Designing an antibody against a DUF3850 domain-containing protein

The surface this binder covers takes in the target's N-terminal loop, a few strands and their connecting loops, and its C-terminal tail. The target is a DUF3850 domain-containing protein from Micromonosporaceae, and the binder is an antibody Fv.

Target sequence: MTGNRLLATPEPKPGDVLIIGREASVQFADDRAIRLRVIAVDCKWTYDGWIWLTGYVIDRYGNAAERREIFVQRHGLYRLPRRTET

Starting design: VH: EVQLVESGGGLVQPGRSLRLSCTASGFTLKRYEMSWVRQAPGKGLEWVAEIETSILGGHTEYAESVKGRFTISRDDSKSIVYLQMNSLRTEDTALYYCTRENTYVVDDDGKIGYYFDVWGKGTTVTVSS VL: DIQMTQSPSSVSASVGDRVTITCRASQSISSYLNWYQQKPGKAPKLLIYAASNLQSGVPSRFSGSGSGTDFTLTISSLQPEDFASYFCQQLKSLPLTFGGGTKVEME

Co-folded model of the target and the binder:
Amino acid sequence: MTGNRLLATPEPKPGDVLIIGREASVQFADDRAIRLRVIAVDCKWTYDGWIWLTGYVIDRYGNAAERREIFVQRHGLYRLPRRTET
Amino acid sequence: EVQLVESGGGLVQPGRSLRLSCTASGFTLKRYEMSWVRQAPGKGLEWVAEIETSILGGHTEYAESVKGRFTISRDDSKSIVYLQMNSLRTEDTALYYCTRENTYVVDDDGKIGYYFDVWGKGTTVTVSS
Amino acid sequence: DIQMTQSPSSVSASVGDRVTITCRASQSISSYLNWYQQKPGKAPKLLIYAASNLQSGVPSRFSGSGSGTDFTLTISSLQPEDFASYFCQQLKSLPLTFGGGTKVEME
């Protein structure tokens, strides 16, 4: 079905809202999981499958809290669908 | 096809406990936030509890009327959501629906919308002395 | 808590009529407002999300409008299968709350 809540997204793009948890990095396990609105992606200088993301941590309603740079396994990334994808 | 099937309802006396089960099929449960919504006879709908995806840590929230008495949980490997209802009261009498939340990004600034897109048929809980 | 006041509580109408149902939120909920249809003995079914977006498979005679505190569901030409109860729901903040419902019944 189109419109699965969380879409696997190993190639994130600016503007994506990502769900980042244990599968992306153990530092985001359990209560530490975050939602991130992506500003920039940098995969050119990293380990295979690991990338740097710059973005805003957002709450469940999309309100920005803080800007972070994080190092994550791209194969553990999920994104929210856009309105047009539901 | 996507389906939710509730079970575990029944007739119980006040102060007793019940555990409801919601079996999900046709989709990957762990990727969805899930809720319980109840409807008392002849009344409107009341949200009871929600549980976030395990990917976001599985955080739970409760309506004030059930907080401390009810516990929502999930077993994603079995595709089941539970509602443990303790210290039941007559005002808990209702048809209990399991429902799936869907979420989406509204626009480019990351605003997030929600809706309950799949509902089960419900399971009836009657609390009577 | 955000209270949802839905009106009217019931409406008698005939096939072909235009039916309008309103919801008012006790504080601004932007467009975080959904509409559901519920037939007797059945689970609710989503009609409209984000105030105005028609859910897949819902007939185009259904439309939603509004933002902030005042919202409207319109059925442009009532069909026999549209006799049911209709509920609004806010999703701006917890606890999630529903309107009291509007029963649309045959005149």
């Amino acid at each position: 079905m189109t419109g699965n809540r969380l879409l696997a997204t190993p190639e994130p793009k600016p503007g994506d809202v990502l769900i980042i948890g244990r599968e992306a990095s153990v530092q985001f396990a359990d209560d530490r999981a975050i939602r991130l609105r992506v500003i920039a992606v940098d995969c050119k200088w990293t380990y295979d499958g690991w990338i740097w993301l710059t973005g805003y941590v957002i709450d469940r309603y999309g309100n920005a809290a803080e800007r972070r740079e994080i190092f994550v396994q791209r194969h553990g990334l999920y994104r929210l669908p856009r309105r047009t994808e539901t | 096809e996507v389906q939710l099937v509730e079970s575990g309802g029944g007739l119980v006396q006040p102060g007793r406990s019940l555990r409801l089960s919601c079996t999900a099929s046709g989709f990957t449960l762990k990727r969805y936030e899930m809720s319980w919504v109840r409807q008392a006879p002849g009344k409107g709908l009341e949200w009871v509890a929600e549980i976030e995806t395990s990917i976001l840590g599985g955080h739970t929230e409760y309506a004030e009327s059930v907080k401390g008495r009810f516990t929502i949980s999930r077993d994603d490997s079995k595709s089941i959501v539970y509602l443990q209802m303790n210290s039941l009261r007559t005002e808990d009498t209702a048809l209990y629906y399991c429902t799936r939340e869907n979420t989406y990004v509204v626009d480019d600034d990351g605003k997030i919308g929600y809706y309950f897109d799949v509902w089960g048929k419900g399971t009836t809980v009657t609390v009577s002395s | 808590d955000i209270q949802m006041t839905q009106s009217p509580s019931s409406v008698s109408a005939s096939v072909g009529d235009r039916v309008t149902i309103t919801c008012r939120a006790s504080q601004s909920i932007s467009s975080y407002l959904n509409w559901y249809q519920q037939k007797p003995g059945k689970a609710p079914k989503l009609l409209i999300y984000a105030a105005s977006n028609l859910q897949s498979g819902v007939p185009s005679r259904f439309s939603g409008s509004g933002s902030g505190t005042d919202f409207t569901l319109t059925i442009s030409s009532l069909q026999p299968e549209d006799f049911a109860s209709y509920f609004c729901q806010q999703l701006k903040s917890l606890p999630l709350t529903f309107g009291g419902g509007t029963k649309v019944e045959m005149e």

Every structure and binding effect described here is a computer prediction, not a measurement. Residues are numbered sequentially along each chain.

In the starting model, heavy-chain CDR-H1 lies along target N4, R5 and L6, while CDR-H2 covers target I19, R35 and Y78. CDR-H3 reaches from target R60 to the tail. Each mutant is built on and compared with the incumbent, the best design so far.

1. Q: What does heavy-chain E33Y/I55F do? A: The mutant comes out behind in the prediction. In the incumbent, CDR-H1 residue E33 only grazes target R5 and R60, while CDR-H2 residue I55 rests against target L6, I19 and Y78. Neither new ring can be placed reliably, so the contacts offer no explanation, and neither swap can be singled out.

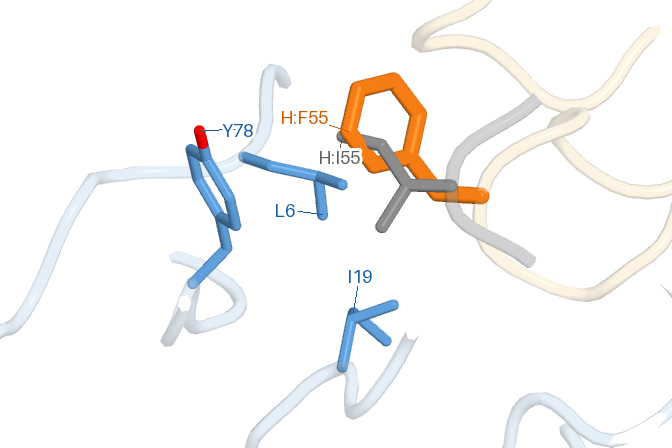
Heavy-chain I55F beside target L6, I19 and Y78, with the old side chain gray, the new one orange and the target residues blue. Each close-up shows one of several predicted models, with close polar atoms joined by dashes; only those that persist from model to model count as bonds in the text.

2. Q: How does heavy-chain I112N, in CDR-H3, fare? A: The modelled interaction gets weaker. I112 nestles against target R60, Y61, G62 and L80, and its backbone hydrogen-bonds to that of target Y61. The asparagine's position is uncertain, but a polar amide is probably a poor substitute for a hydrocarbon side chain here. The starting design remains the incumbent.

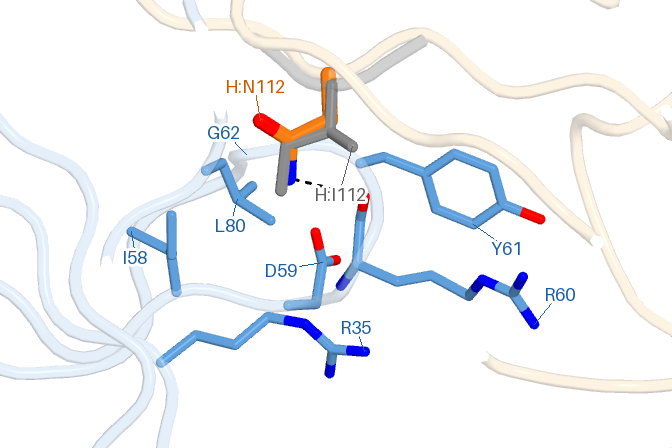
Heavy-chain I112N with target R60, Y61, G62 and L80.

3. Q: What about heavy-chain R31F, in CDR-H1? A: This mutant is expected to be a stronger binder. The arginine touches target L6 and hydrogen-bonds to its backbone. Phenylalanine gives up that bond but lies against both L6 and Y78 of the target, which suggests that this patch rewards nonpolar contact. Elsewhere, light-chain Y49 picks up target R83, while some contacts drop away, including heavy-chain T53 with target L6. R31F is carried forward.

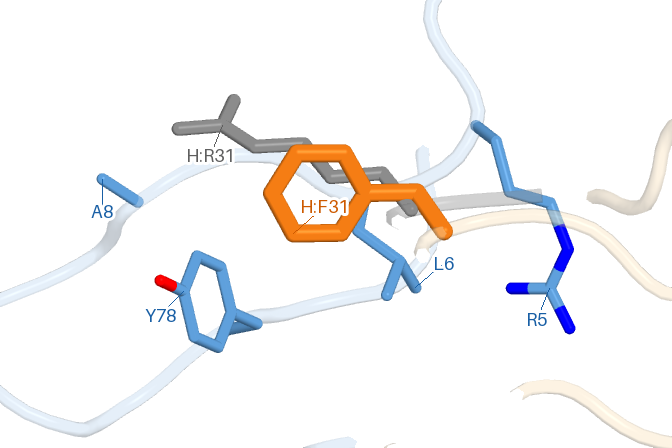
Heavy-chain R31F with target R5, L6, A8 and Y78.

4. Q: What happens with heavy-chain Y32F/E33F, next along the loop? A: The pair comes out ahead in the prediction. In the incumbent, Y32 leans on target R5 and hydrogen-bonds to the backbone of target G3, and E33 now forms a salt bridge with target R5. Both polar links disappear: F32 lies against target N4 and R5, and F33 just brushes target R35. Heavy-chain N102 gains contact with target N4 and light-chain L94 with target R60, while heavy-chain T103 lets go of target R5. The loops may settle better overall, but the credit cannot be divided. Both swaps are kept.

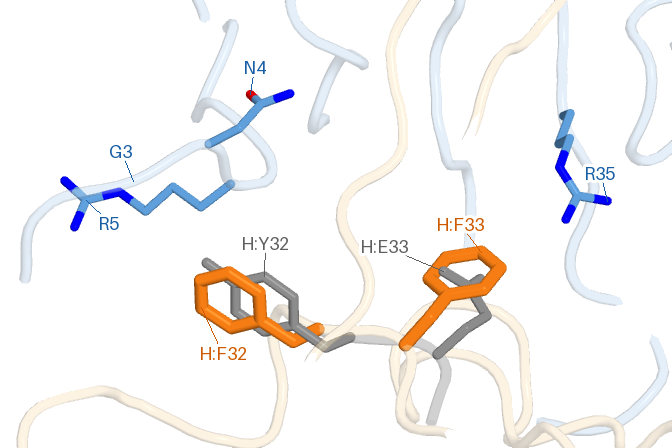
Heavy-chain Y32F/E33F with target G3, N4, R5 and R35.

5. Q: Where does heavy-chain N102L, in CDR-H3, land? A: It is about level with the incumbent in the prediction. Asparagine touches target N4, whereas leucine touches target T86, apparently an even trade. The incumbent keeps N102.

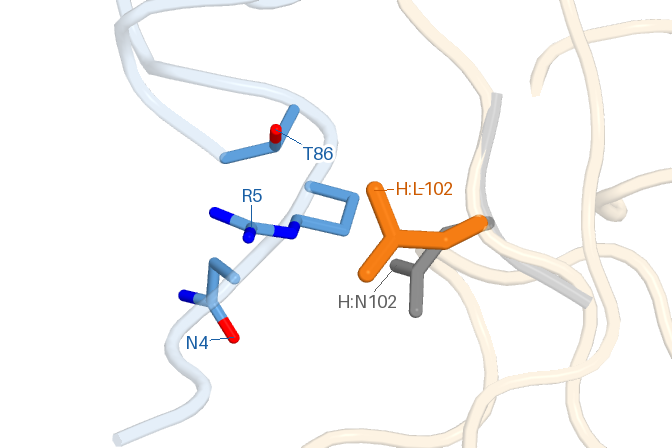
Heavy-chain N102L with target N4, R5 and T86.

6. Q: What is the effect of heavy-chain F31Y? A: The modelled interaction gets weaker. Both rings sit against target L6 and Y78, though heavy-chain Y104 loses contact with target P81. The added hydroxyl may be awkward to accommodate, but the local contacts do not explain the result. F31 stays.

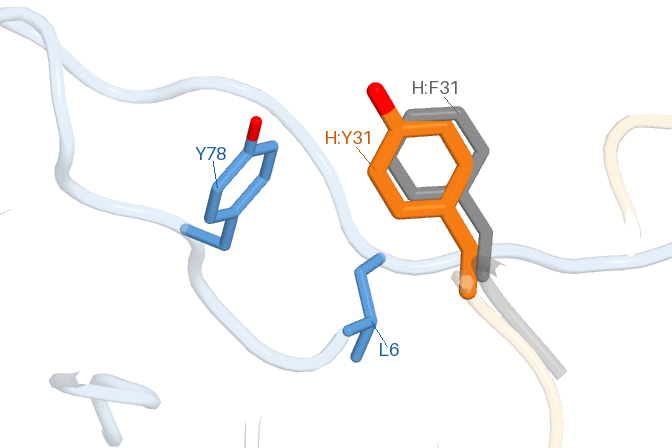
Heavy-chain F31Y with target L6 and Y78.

7. Q: How does heavy-chain I55L/G57L, in CDR-H2, compare? A: It scores far below the incumbent. L55 keeps isoleucine's contact with target Y78 but exchanges target I19 for L6. G57 skims target D30, D31 and A33, while L57 presses on target D30. Heavy-chain N102 and light-chain L94 also lose their contacts with target N4 and R60, respectively. Leaving target I19 could be costly, as could replacing a flexible loop glycine, and this mutant cannot separate the two.

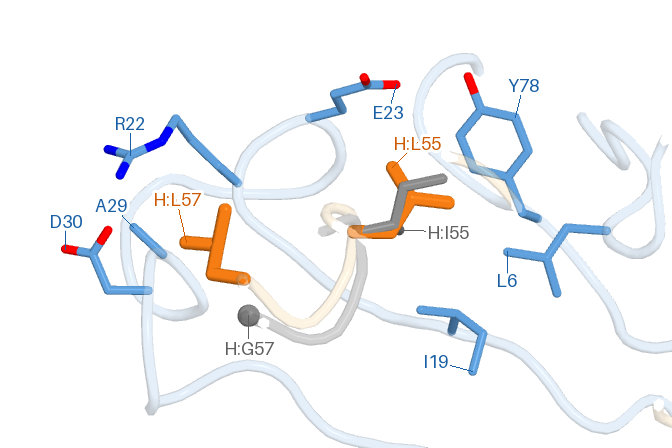
Heavy-chain I55L/G57L with target L6, I19, D30 and Y78.

8. Q: What does heavy-chain Y114Q do in CDR-H3? A: The mutant is expected to be a weaker binder. Tyrosine lies against target R60 and hydrogen-bonds to its backbone. Glutamine still makes a hydrogen bond to that residue but loses the packing. An aromatic ring offers arginine a broad surface, and new contacts elsewhere, such as heavy-chain T28 with target N4, seem not to compensate.

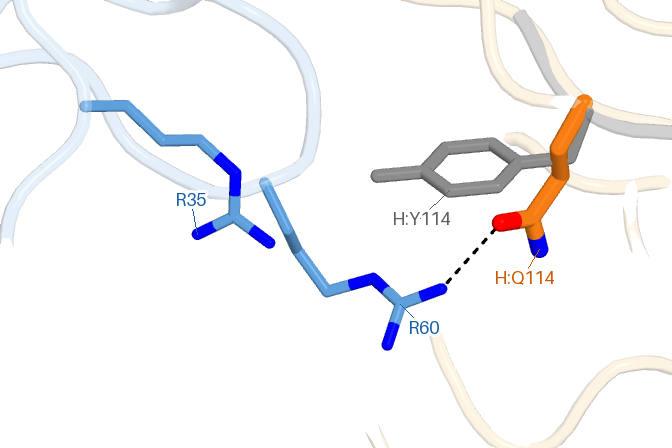
Heavy-chain Y114Q with target R35 and R60.

9. Q: What comes of heavy-chain I55F/N102R? A: It comes out behind in the prediction. I55 touches target I19 and Y78, whereas F55 touches target L6, E23 and Y78, and the salt bridge from heavy-chain K30 to target E23 disappears. N102 rests on target N4, but R102 only grazes target N4 and R5. The ring may disturb the salt bridge, or the arginine may sit poorly near another positive charge.

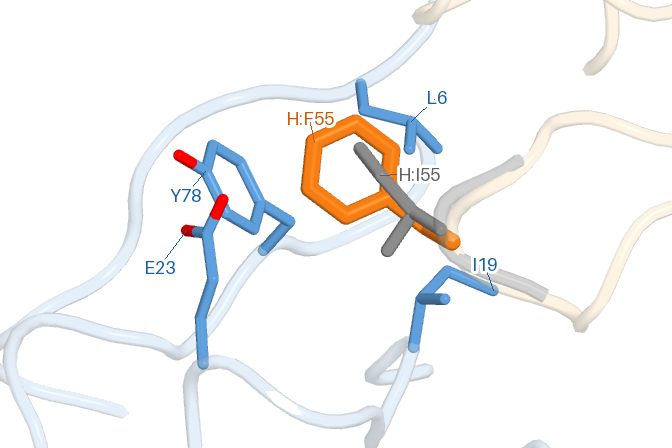
Heavy-chain I55F with target L6, I19, E23 and Y78.

10. Q: And heavy-chain K111V, in CDR-H3? A: The modelled interaction gets much weaker. Lysine hydrogen-bonds to target N63, while the short, nonpolar valine manages only a glancing contact with target Y61. The backbone bond between heavy-chain I112 and target Y61 also goes, as does the hydrogen bond from light-chain Y49 to target T86. K111 may therefore help hold this stretch of the loop in place.

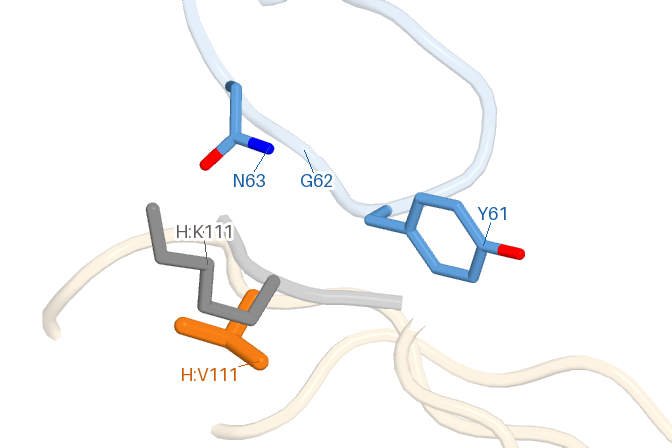
Heavy-chain K111V with target Y61, G62 and N63.

11. Q: How does heavy-chain G110Y/D117Y fare? A: This CDR-H3 pair scores below the incumbent. G110 lightly touches target V17, R37, I58 and G62, and Y110 settles against target G15 and R37. D117 brushes target G3, while Y117 finds no lasting partner. Meanwhile, heavy-chain Y104 loses target P81, and light-chain Y49 and L94 lose contacts with target T86 and R60. The added bulk may shift the binder away from its existing contacts.

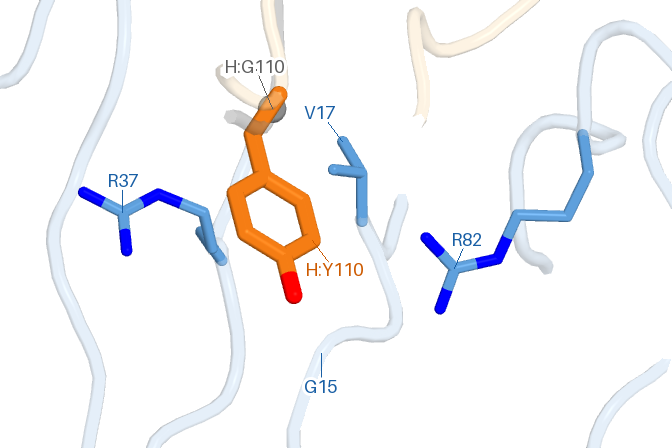
Heavy-chain G110Y with target G15, V17, R37 and R82.

12. Q: What happens with heavy-chain F32Y/L56F? A: The mutant is expected to be a much weaker binder. Y32 keeps the contacts with target N4 and R5 and regains its bond to the backbone of target G3. In CDR-H2, L56 sits on target I19 and R35, and F56 spreads onto target A33 and I34 as well. Heavy-chain I55, however, loses target I19. Crowding is plausible, though this pair alone cannot show which swap is responsible.

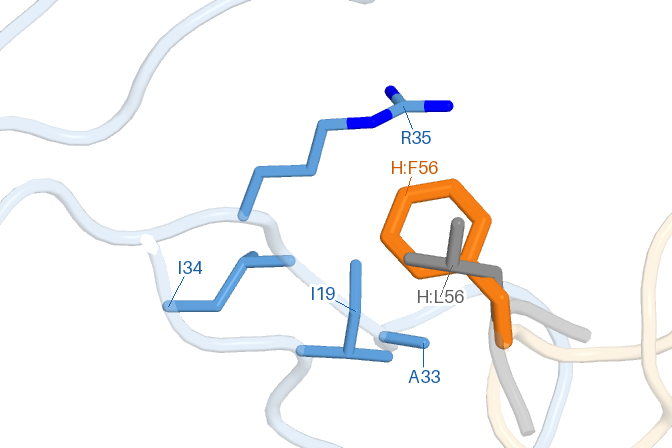
Heavy-chain L56F with target I19, A33, I34 and R35.

13. Q: What about heavy-chain H59R, in CDR-H2? A: The modelled interaction gets stronger. Histidine simply rests against target D31, whereas arginine hydrogen-bonds to the backbone of target D31 and A33. Its long side chain ends in donors well suited to backbone carbonyls, which seems to outweigh the nearby positive charge of target R35. Heavy-chain F31 also gains target N4, and heavy-chain N102 moves from target N4 to R5. H59R joins the incumbent.

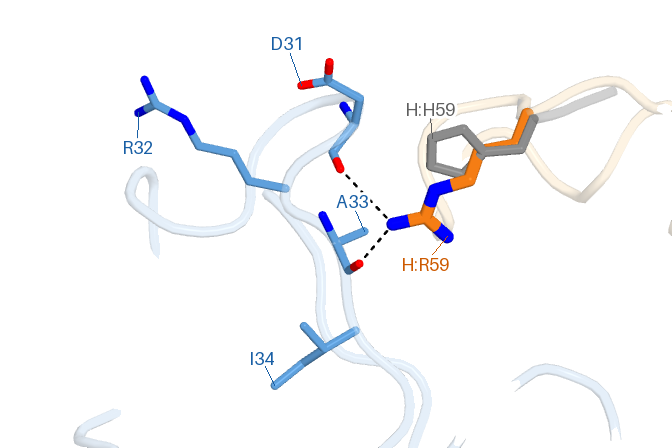
Heavy-chain H59R with target D31, R32, A33 and I34.

14. Q: What does heavy-chain L56F do by itself? A: It comes out far behind in the prediction. Leucine now covers target I19, A33 and R35, and phenylalanine adds target I34. Once again heavy-chain I55 loses target I19, and heavy-chain N102 and Y104 lose target R5 and P81. This swap alone is enough for a large setback, probably because the ring displaces its neighbour.

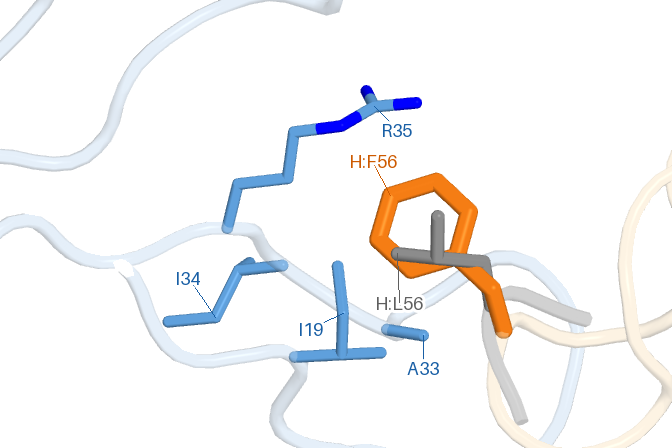
Heavy-chain L56F beside target I19, A33, I34 and R35.

15. Q: How does heavy-chain N102E compare? A: It scores below the incumbent. Glutamate keeps asparagine's contact with target R5 and adds a salt bridge to it, but the bridge between heavy-chain D107 and target R83 is lost. The local charge match may be paid for elsewhere in CDR-H3.

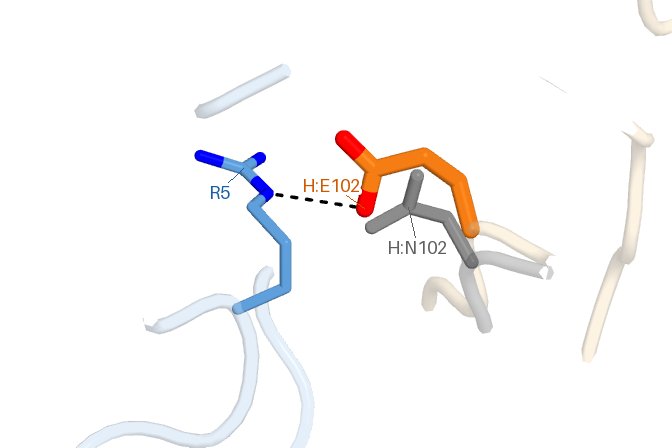
Heavy-chain N102E with target R5.

16. Q: What comes of heavy-chain E50K/light-chain N53E? A: The mutant is expected to be a weaker binder. E50, in CDR-H2, forms a salt bridge with target R60, and lysine puts a like charge there instead. In CDR-L2, both N53 and E53 touch target R83, with no new salt bridge. Other losses include the bridge from heavy-chain D107 to target R83. Charge reversal is a likely cause, though it is not tested alone.

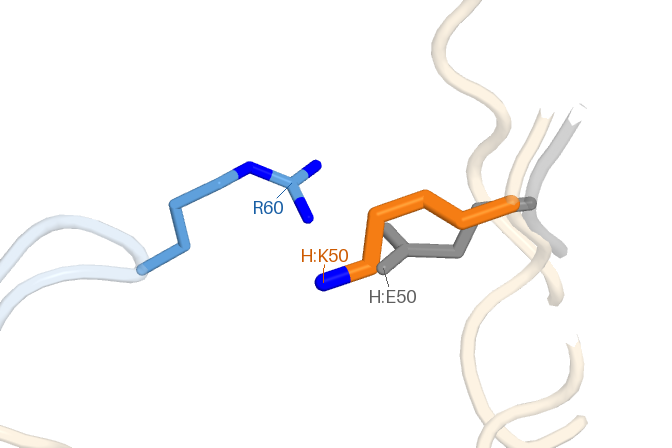
Heavy-chain E50K with target R60.

The best design overall carries heavy-chain R31F/Y32F/E33F/H59R. It comes out far ahead of the start in the prediction, and its interface is modelled with moderate confidence.

Final design: VH: EVQLVESGGGLVQPGRSLRLSCTASGFTLKFFFMSWVRQAPGKGLEWVAEIETSILGGRTEYAESVKGRFTISRDDSKSIVYLQMNSLRTEDTALYYCTRENTYVVDDDGKIGYYFDVWGKGTTVTVSS VL: DIQMTQSPSSVSASVGDRVTITCRASQSISSYLNWYQQKPGKAPKLLIYAASNLQSGVPSRFSGSGSGTDFTLTISSLQPEDFASYFCQQLKSLPLTFGGGTKVEME

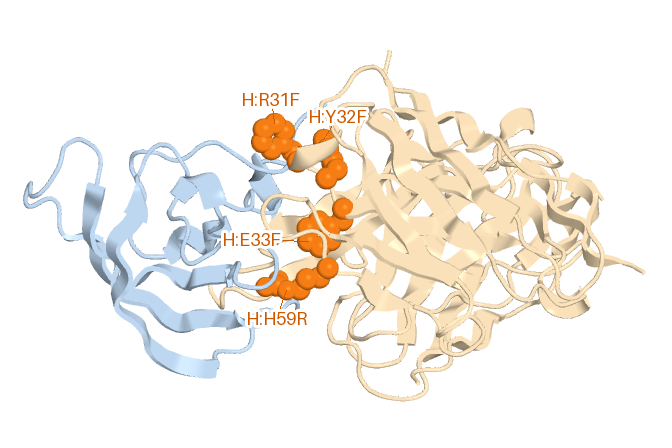
The whole final complex, with the target pale blue, the binder pale orange and the side chains that differ from the start as orange spheres.

What does this target want from a binder? In heavy-chain CDR-H1, the predictions favor phenylalanine at 31, against target L6 and Y78, over arginine or tyrosine. They also favor F32 and F33, taken as a pair. In heavy-chain CDR-H2, they favor aliphatic I55 and L56 sharing target I19, and R59 donating hydrogen bonds to the target backbone. The best design also retains acidic heavy-chain E50 and E52 opposite target R60 and R35. In heavy-chain CDR-H3, the preferred side chains are a long, polar K111 reaching target N63, a hydrophobic I112 by target Y61 and L80, and an aromatic Y114 against target R60.

The predictions argue most clearly against heavy-chain L56F, K111V and the I55L/G57L pair. Every mutant in which heavy-chain position 55 is seen to leave target I19 falls behind, and neither leucine nor glutamate improves on heavy-chain N102. In these models, a larger ring or an extra salt bridge has to be weighed against the contacts it costs elsewhere.